# Designing a minibinder for a MerR family regulator

The target is a bacterial transcriptional regulator of the MerR family.

Target sequence: MTQRRLSKAVGIGTASRLTDVEVHTLRYWEDEFGGLLDPIRTEGGQRRYRPEDIDLIERIKGLLRDEMLTIPGARRRLVEEAQAA

The starting binder, 92 residues long: MSKKLKKEAEELVKEVEENGDELIRRAKKAAKKKGEEEKVERIKRKLLKYYGKLDDILDRDDEEDDDEDNKKVRRRKRVIRKALRELEEIIR

Predicted complex (target, then binder):
């Protein structure tokens, strides 16, 4: 927890603007990509997206919108990518 | 669930119950037709808004999950999630 750089973490509204993905879609993707896209929660329950979370959202966007994968297909691709040496 | 949040949840659930099934039906019908991609996307966006609003209610609820209002919100959220997955399968 303390080993990650939280100073650059942003809220869901900023994440939405940075990625051009609507807030409601980001909420939906969090549920669909649980275990991969796991933004940090503040004590008040607000989502915080670190730079690596933003990069992941951009990757998800590419898989779903550019490569036209289904969500299960995109999940499998991301798991395979995370396992690659 | 607070008195204000409970009222918001009840109003949202009622709206989703009254409109959600019809939107899902229309989206699936349109998804099976060529040339109606814009209609499908517009309806998906409406369903995602419902999903996000339902999720927001759950985020703001600090109490246990046994509340009847909380259960109704989770049920509507689950129905919409299933519909969105099915639409993706039809389109793909």
């Amino acid at each position: 927890m303390t080993q990650r750089r939280l100073s650059k973490a942003v809220g869901i509204g900023t994440a939405s603007r940075l990625t051009d993905v609507e807030v409601h879609t980001l909420r939906y993707w969090e549920d669909e990509f649980g275990g991969l896209l796991d933004p940090i929660r503040t004590e008040g329950g607000q989502r915080r997206y670190r730079p690596e979370d933003i990069d992941l959202i951009e990757r998800i966007k590419g898989l779903l919108r550019d490569e036209m994968l289904t969500i299960p297909g995109a999940r499998r691709r991301l798991v395979e990518e995370a396992q690659a040496a | 669930m607070s008195k204000k949040l409970k009222k918001e949840a009840e109003e949202l659930v009622k709206e989703v119950e009254e409109n959600g099934d019809e939107l899902i039906r229309r989206a699936k019908k349109a998804a099976k037709k060529k040339g109606e991609e814009e209609k499908v996307e517009r309806i998906k966006r409406k369903l995602l808004k419902y999903y996000g609003k339902l999720d927001d209610i759950l985020d703001r609820d600090d109490e246990e999950d046994d509340d009847e209002d909380n259960k109704k919100v989770r049920r509507r959220k689950r129905v919409i999630r299933k519909a969105l997955r099915e639409l993706e399968e039809i389109i793909r």

The target's site includes helical residues H24, T25, R27, Y28, D31, E32, L64 and I71, strand residues R41 and R47, and loop residues M68, L69 and T70. The binder meets it mainly with helices 2 and 3. All structures and binding effects described here are computed, not measured.

Each mutant is built on the running best and compared with it. Mutations always refer to the binder.

## The periphery and the contacts around target Y28

Binder N70, in helix 3, has no steady contact with the target. Will the target be bound less tightly after N70→E?

No, about equally tightly, the prediction says. The glutamate also makes no lasting contact, so its charge probably has little to act on. The starting design remains the running best.

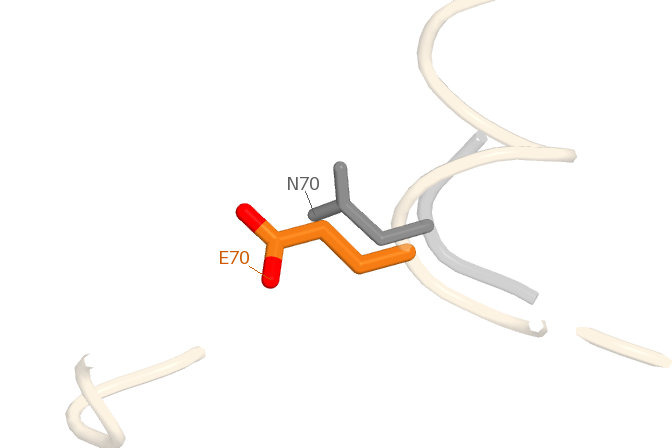
N70→E, with no target residue near enough to draw; in the close-ups the old side chain is gray, the new one orange and target residues blue. Only one of the repeated predictions is pictured each time, with dashes for its possible hydrogen bonds; some don't hold up in repeat predictions, and the text doesn't count them.

Binder Y51, in helix 2, rests against target Y28 and hydrogen-bonds to target D31. Would Y51→N tighten or loosen the modelled grip?

Loosen it greatly, and the mutant cannot be placed reliably on the target. Asparagine can form hydrogen bonds, but it probably lacks both the reach to meet D31 and the broad ring to cover Y28. Y51 stays.

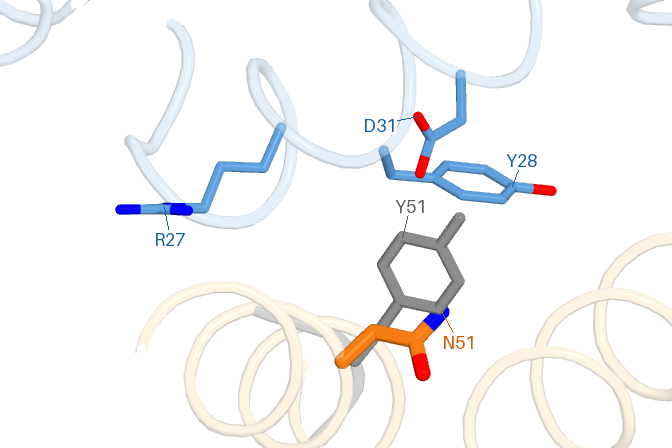
Y51→N laid onto the earlier design's pose, with target R27, Y28 and D31.

Binder D61 lies in a loop and keeps no hold on the target. What does D61→N do to the predicted affinity?

Nothing meaningful. The asparagine has no steady partner either, which suggests that this charge matters little to the interface. The running best is unchanged.

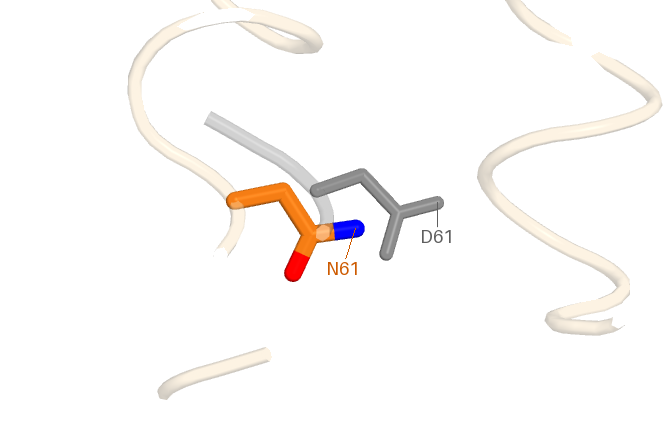
D61→N, with no target residue close enough to show.

## The charged patches and the rim

In helix 2, binder D56 forms a salt bridge with target R27, while binder K71 in helix 3 has no regular partner. Does the D56→E + K71→R mutant lose affinity?

No, it is predicted to gain affinity, and it becomes the running best. E56 only grazes R27, and binder R71 makes no steady contact. The salt bridge at 56 thus seems dispensable, perhaps because binder D55 and D59 also pair with R27. The contacts do not explain the gain, and neither mutation can be credited alone.

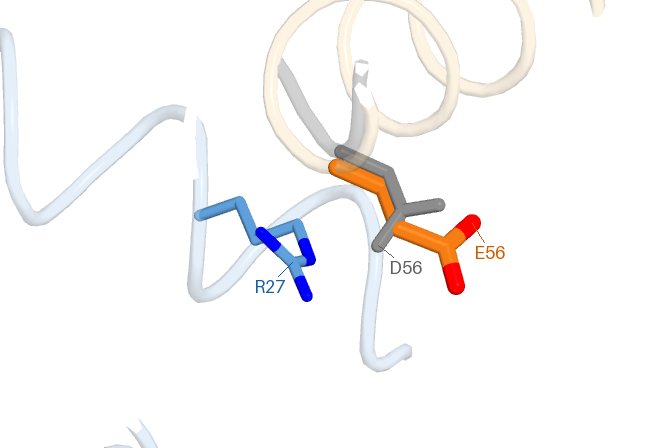
D56→E beside target R27.

Binder E88, in helix 3, lies against target T70 and I71. If E88→D were made, would binding suffer?

No, computed binding actually improves, and D88 is carried forward. Shorter by a methylene, it just brushes target I71. A smaller acid may be easier to accommodate beside this partly nonpolar rim, though the contacts alone do not establish that.

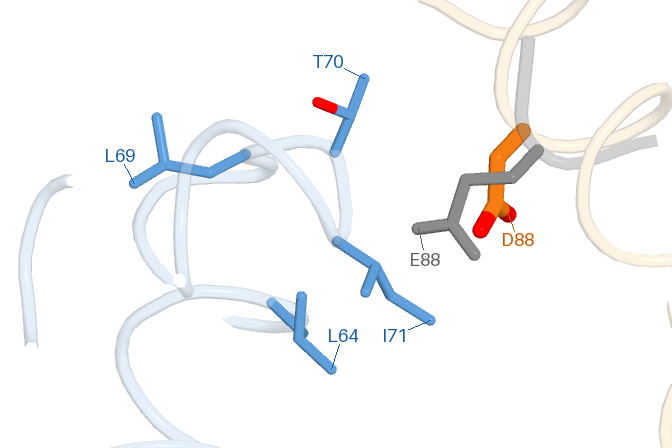
E88→D with target L64, L69, T70 and I71.

Binder R81, in helix 3, packs against target D31 and E32, hydrogen-bonds to the D31 backbone and forms a salt bridge with E32. Is binding lost with R81→Y?

Yes, predicted binding declines sharply, and no dependable pose emerges. Tyrosine offers bulk and a hydroxyl, but this acidic patch probably needs arginine's positive charge and flexible reach. R81 is kept.

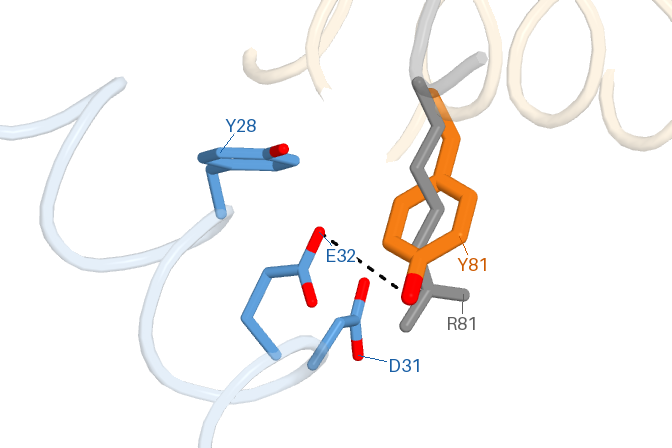
R81→Y with target Y28, D31 and E32.

Binder D55, in helix 2, packs against target R27 and forms salt bridges with R27 and R47, although the like charge of target D31 is close. Binder R85, in helix 3, pairs with target E32. Will the target be bound less tightly after D55→N + R85→M?

Yes, far less tightly by prediction, with no convincing placement on the target. Both replacements are roughly the original size but neutral. The lost salt bridges likely outweigh any relief of repulsion from D31, though the two effects cannot be separated. Neither mutation is kept.

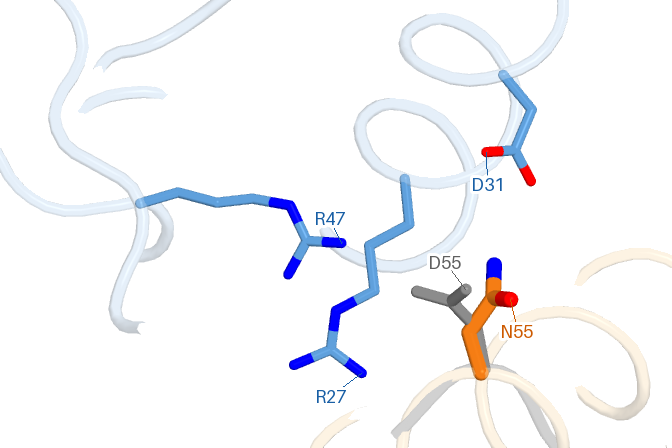
D55→N with target R27, D31 and R47.

## The faces of helices 2 and 3, and the surface beyond

In the running best, binder L48 in helix 2 leans on target Y28, E56 lies against target R27, and R81 holds target D31 and E32. Would L48→G + E56→I + R81→I tighten or loosen the grip?

Loosen it severely in the model, which finds no trustworthy pose. Glycine removes a nonpolar side chain and can weaken a helix, while the isoleucines put hydrocarbon opposite charged residues. Losing R81 could be enough, given the tyrosine result, but the blame cannot be divided. The mutant is dropped.

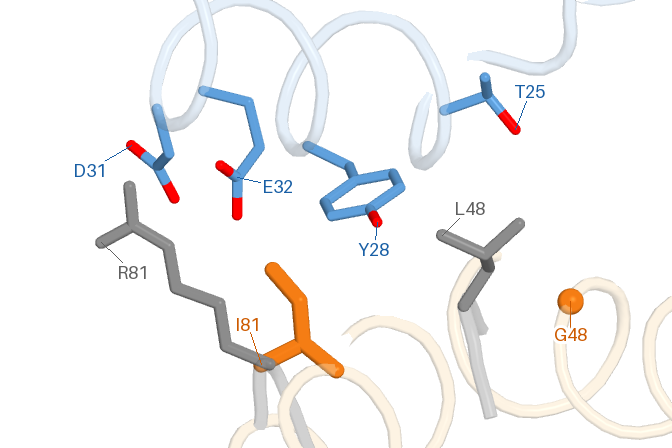
R81→I and L48→G with target T25, Y28, D31 and E32.

Binder G52, in helix 2, makes only glancing contact with target H24 and R27. What does G52→A do to the binder's affinity?

It lowers the predicted affinity. The new methyl group presses on H24, and elsewhere binder R81 stops packing against target D31. Alanine usually suits a helix better than glycine, but here it may wedge the two surfaces apart. G52 stays.

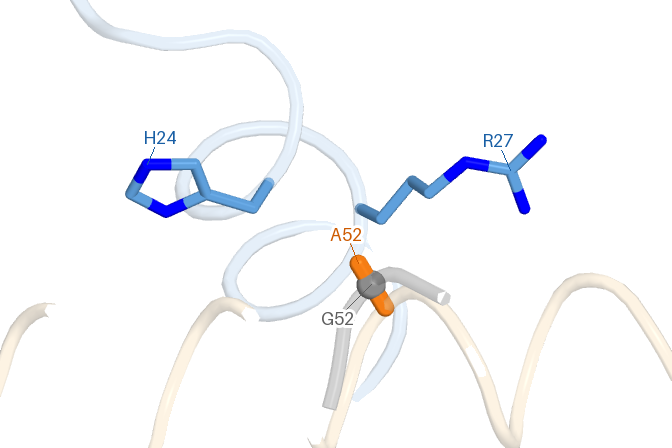
G52→A with target H24 and R27.

Binder A27, in helix 1, has no lasting contact with the target. Does the A27→G mutant lose affinity?

No, computed affinity is about the same. The glycine makes no steady contact either, so a methyl group seems to matter less here than at 52. The running best keeps its alanine.

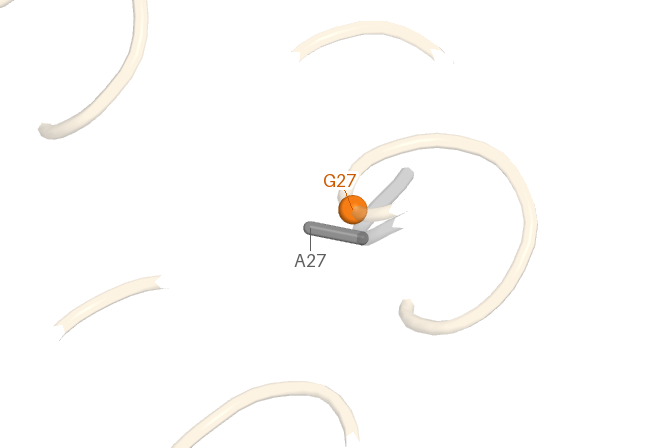
A27→G, with no target residue within drawing range.

Binder K28 in helix 1, and E38 and K44 in helix 2, all lack steady target contacts. If K28→R + E38→K + K44→Y were made, would binding suffer?

No, it is expected to improve, and this mutant becomes the running best. Binder R28 and K38 find no regular partners, while Y44 lightly touches target Y28. Binder D88 gains a hydrogen bond to that same tyrosine, and R81 loses its packing on target D31 and E32 but keeps its polar links. A better fit around target Y28 may contribute, although no mutation is isolated.

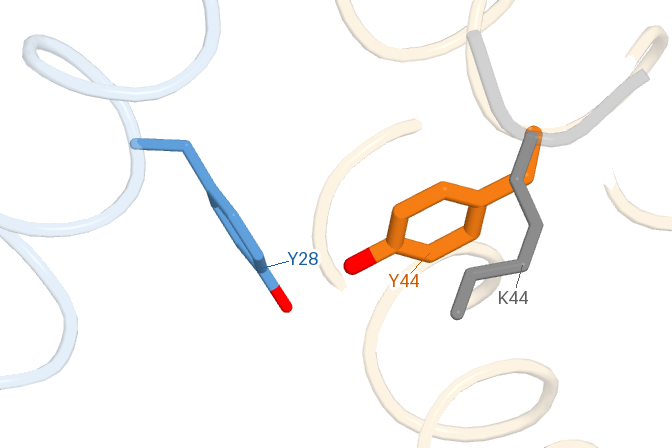
K44→Y beside target Y28.

Binder K49, in helix 2, lies against target H24, and R81 still has its hydrogen bond to the target's D31 backbone and its salt bridge to E32. Is binding lost with K49→T + R81→Y?

Yes, modelled binding falls steeply, and the mutant is discarded. T49 hardly reaches H24, and binder L48 loses a contact it had with target T25. Y81 packs against target Y28 and E32 and hydrogen-bonds to E32, but these contacts apparently cannot replace arginine's. That agrees with the earlier R81→Y mutant, though the shorter threonine may add to the loss.

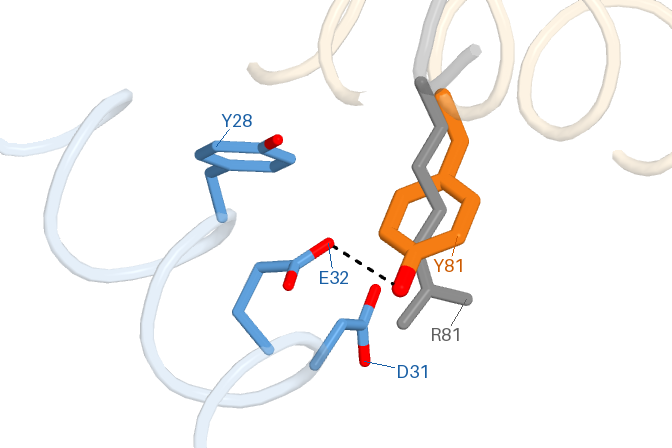
R81→Y with target Y28, D31 and E32.

Binder R85 packs against target E32 and forms a salt bridge with it. Will the target be bound less tightly after R85→Y?

Yes, much less tightly according to the prediction, so R85 stays. The tyrosine lies against target P72 instead of E32, and binder D88 loses its hydrogen bond to target Y28. The missing positive charge is the likeliest cause, and the earlier methionine at this position lacks that charge too.

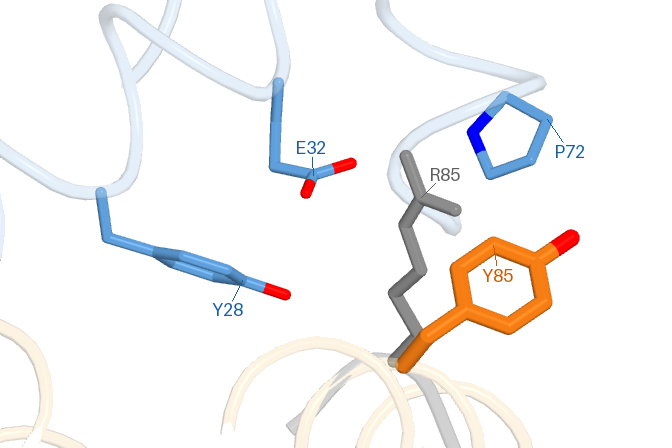
R85→Y with target Y28, E32 and P72.

Binder L48 now packs against target T25 and Y28, while Y51 rests on Y28 and hydrogen-bonds to target D31. Would L48→I + Y51→I tighten or loosen the grip?

Loosen it greatly, by computation, and neither mutation is kept. I48 touches target H24 as well as T25 and Y28. I51 still meets Y28 but cannot hydrogen-bond to D31. Binder D55 stops packing against target R27, and D88 trades its bond to Y28 for one to the target's I71 backbone. Together with Y51→N, this suggests that position 51 needs both ring and hydroxyl, although I48 may share the blame.

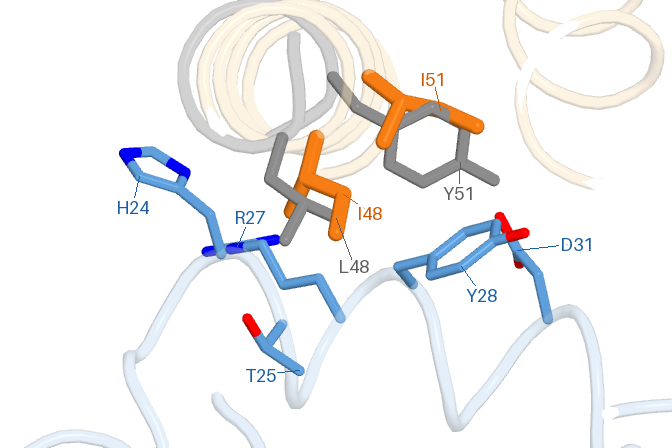
L48→I + Y51→I with target H24, T25, R27, Y28 and D31.

Binder E18 in helix 1 and E37 in helix 2 have no steady partners on the target. What does E18→K + E37→K do to affinity?

It raises the predicted affinity, giving a new running best. Neither lysine makes a lasting contact, and binder D88 loses its hydrogen bond to target Y28, so that bond appears optional. The contacts do not account for the gain; the shift toward positive charge might act at long range or within the binder.

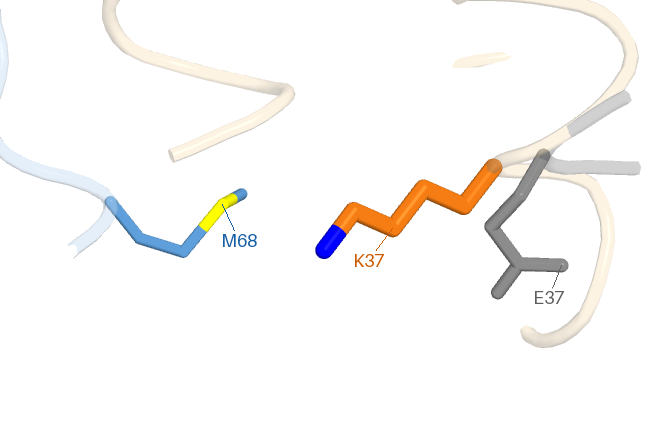
E37→K with target M68.

Binder D55 still packs against target R27 and pairs with R27 and R47, near D31. Binder L84, in helix 3, rests on target Y28. Does the D55→V + L84→Q mutant lose affinity?

Yes, a great deal of predicted affinity is lost, and the pose becomes uncertain. Valine cannot pair with the arginines, and glutamine puts a polar amide where leucine covered an aromatic ring. Either or both could be responsible, and the running best stands.

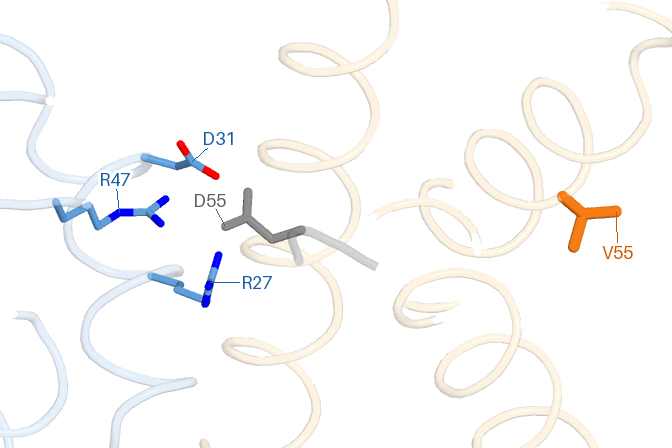
D55→V laid onto the earlier design's pose, with target R27, D31 and R47.

## The whole interface

The best design overall carries E18→K + K28→R + E37→K + E38→K + K44→Y + D56→E + K71→R + E88→D. It is predicted to bind far better than the start, with a confidently modelled interface.

Its sequence: MSKKLKKEAEELVKEVEKNGDELIRRARKAAKKKGEKKKVERIYRKLLKYYGKLDEILDRDDEEDDDEDNRKVRRRKRVIRKALRELDEIIR

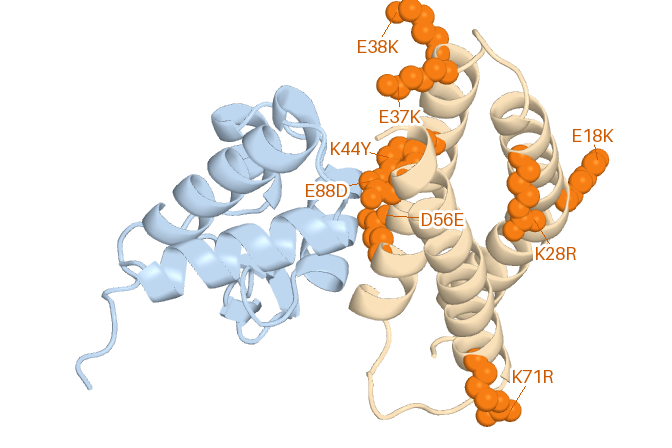
The final complex, with the target pale blue, the binder pale orange and side chains that differ from the start as orange spheres.

The predictions favor a binder that surrounds target Y28 with nonpolar side chains and matches the charges nearby. Binder L48, Y51 and L84 cover that ring, and Y51 also hydrogen-bonds to target D31. The evidence is firmest for tyrosine at 51, since the leucines change only in combination. Beside target H24, glycine at binder position 52 is preferred to alanine, and K49 supplies packing.

The target's acidic D31 and E32 call for long, positive side chains, above all binder R81 and R85, with K77 alongside. Its basic R27, R41 and R47 are met by binder D55 and D59. At the rim, aspartate is favored over glutamate at binder position 88, and binder R92 lies along target L64 and M68 to T70. D55 is never mutated alone, and D59, K77 and R92 are not mutated at all, so their roles rest largely on modelled contacts.

The predictions argue against neutralizing binder positions 55, 81 or 85, replacing Y51 with a smaller residue, or crowding position 52. The gains come from the rim and from positions with little or no target contact, while the central residues stay in place.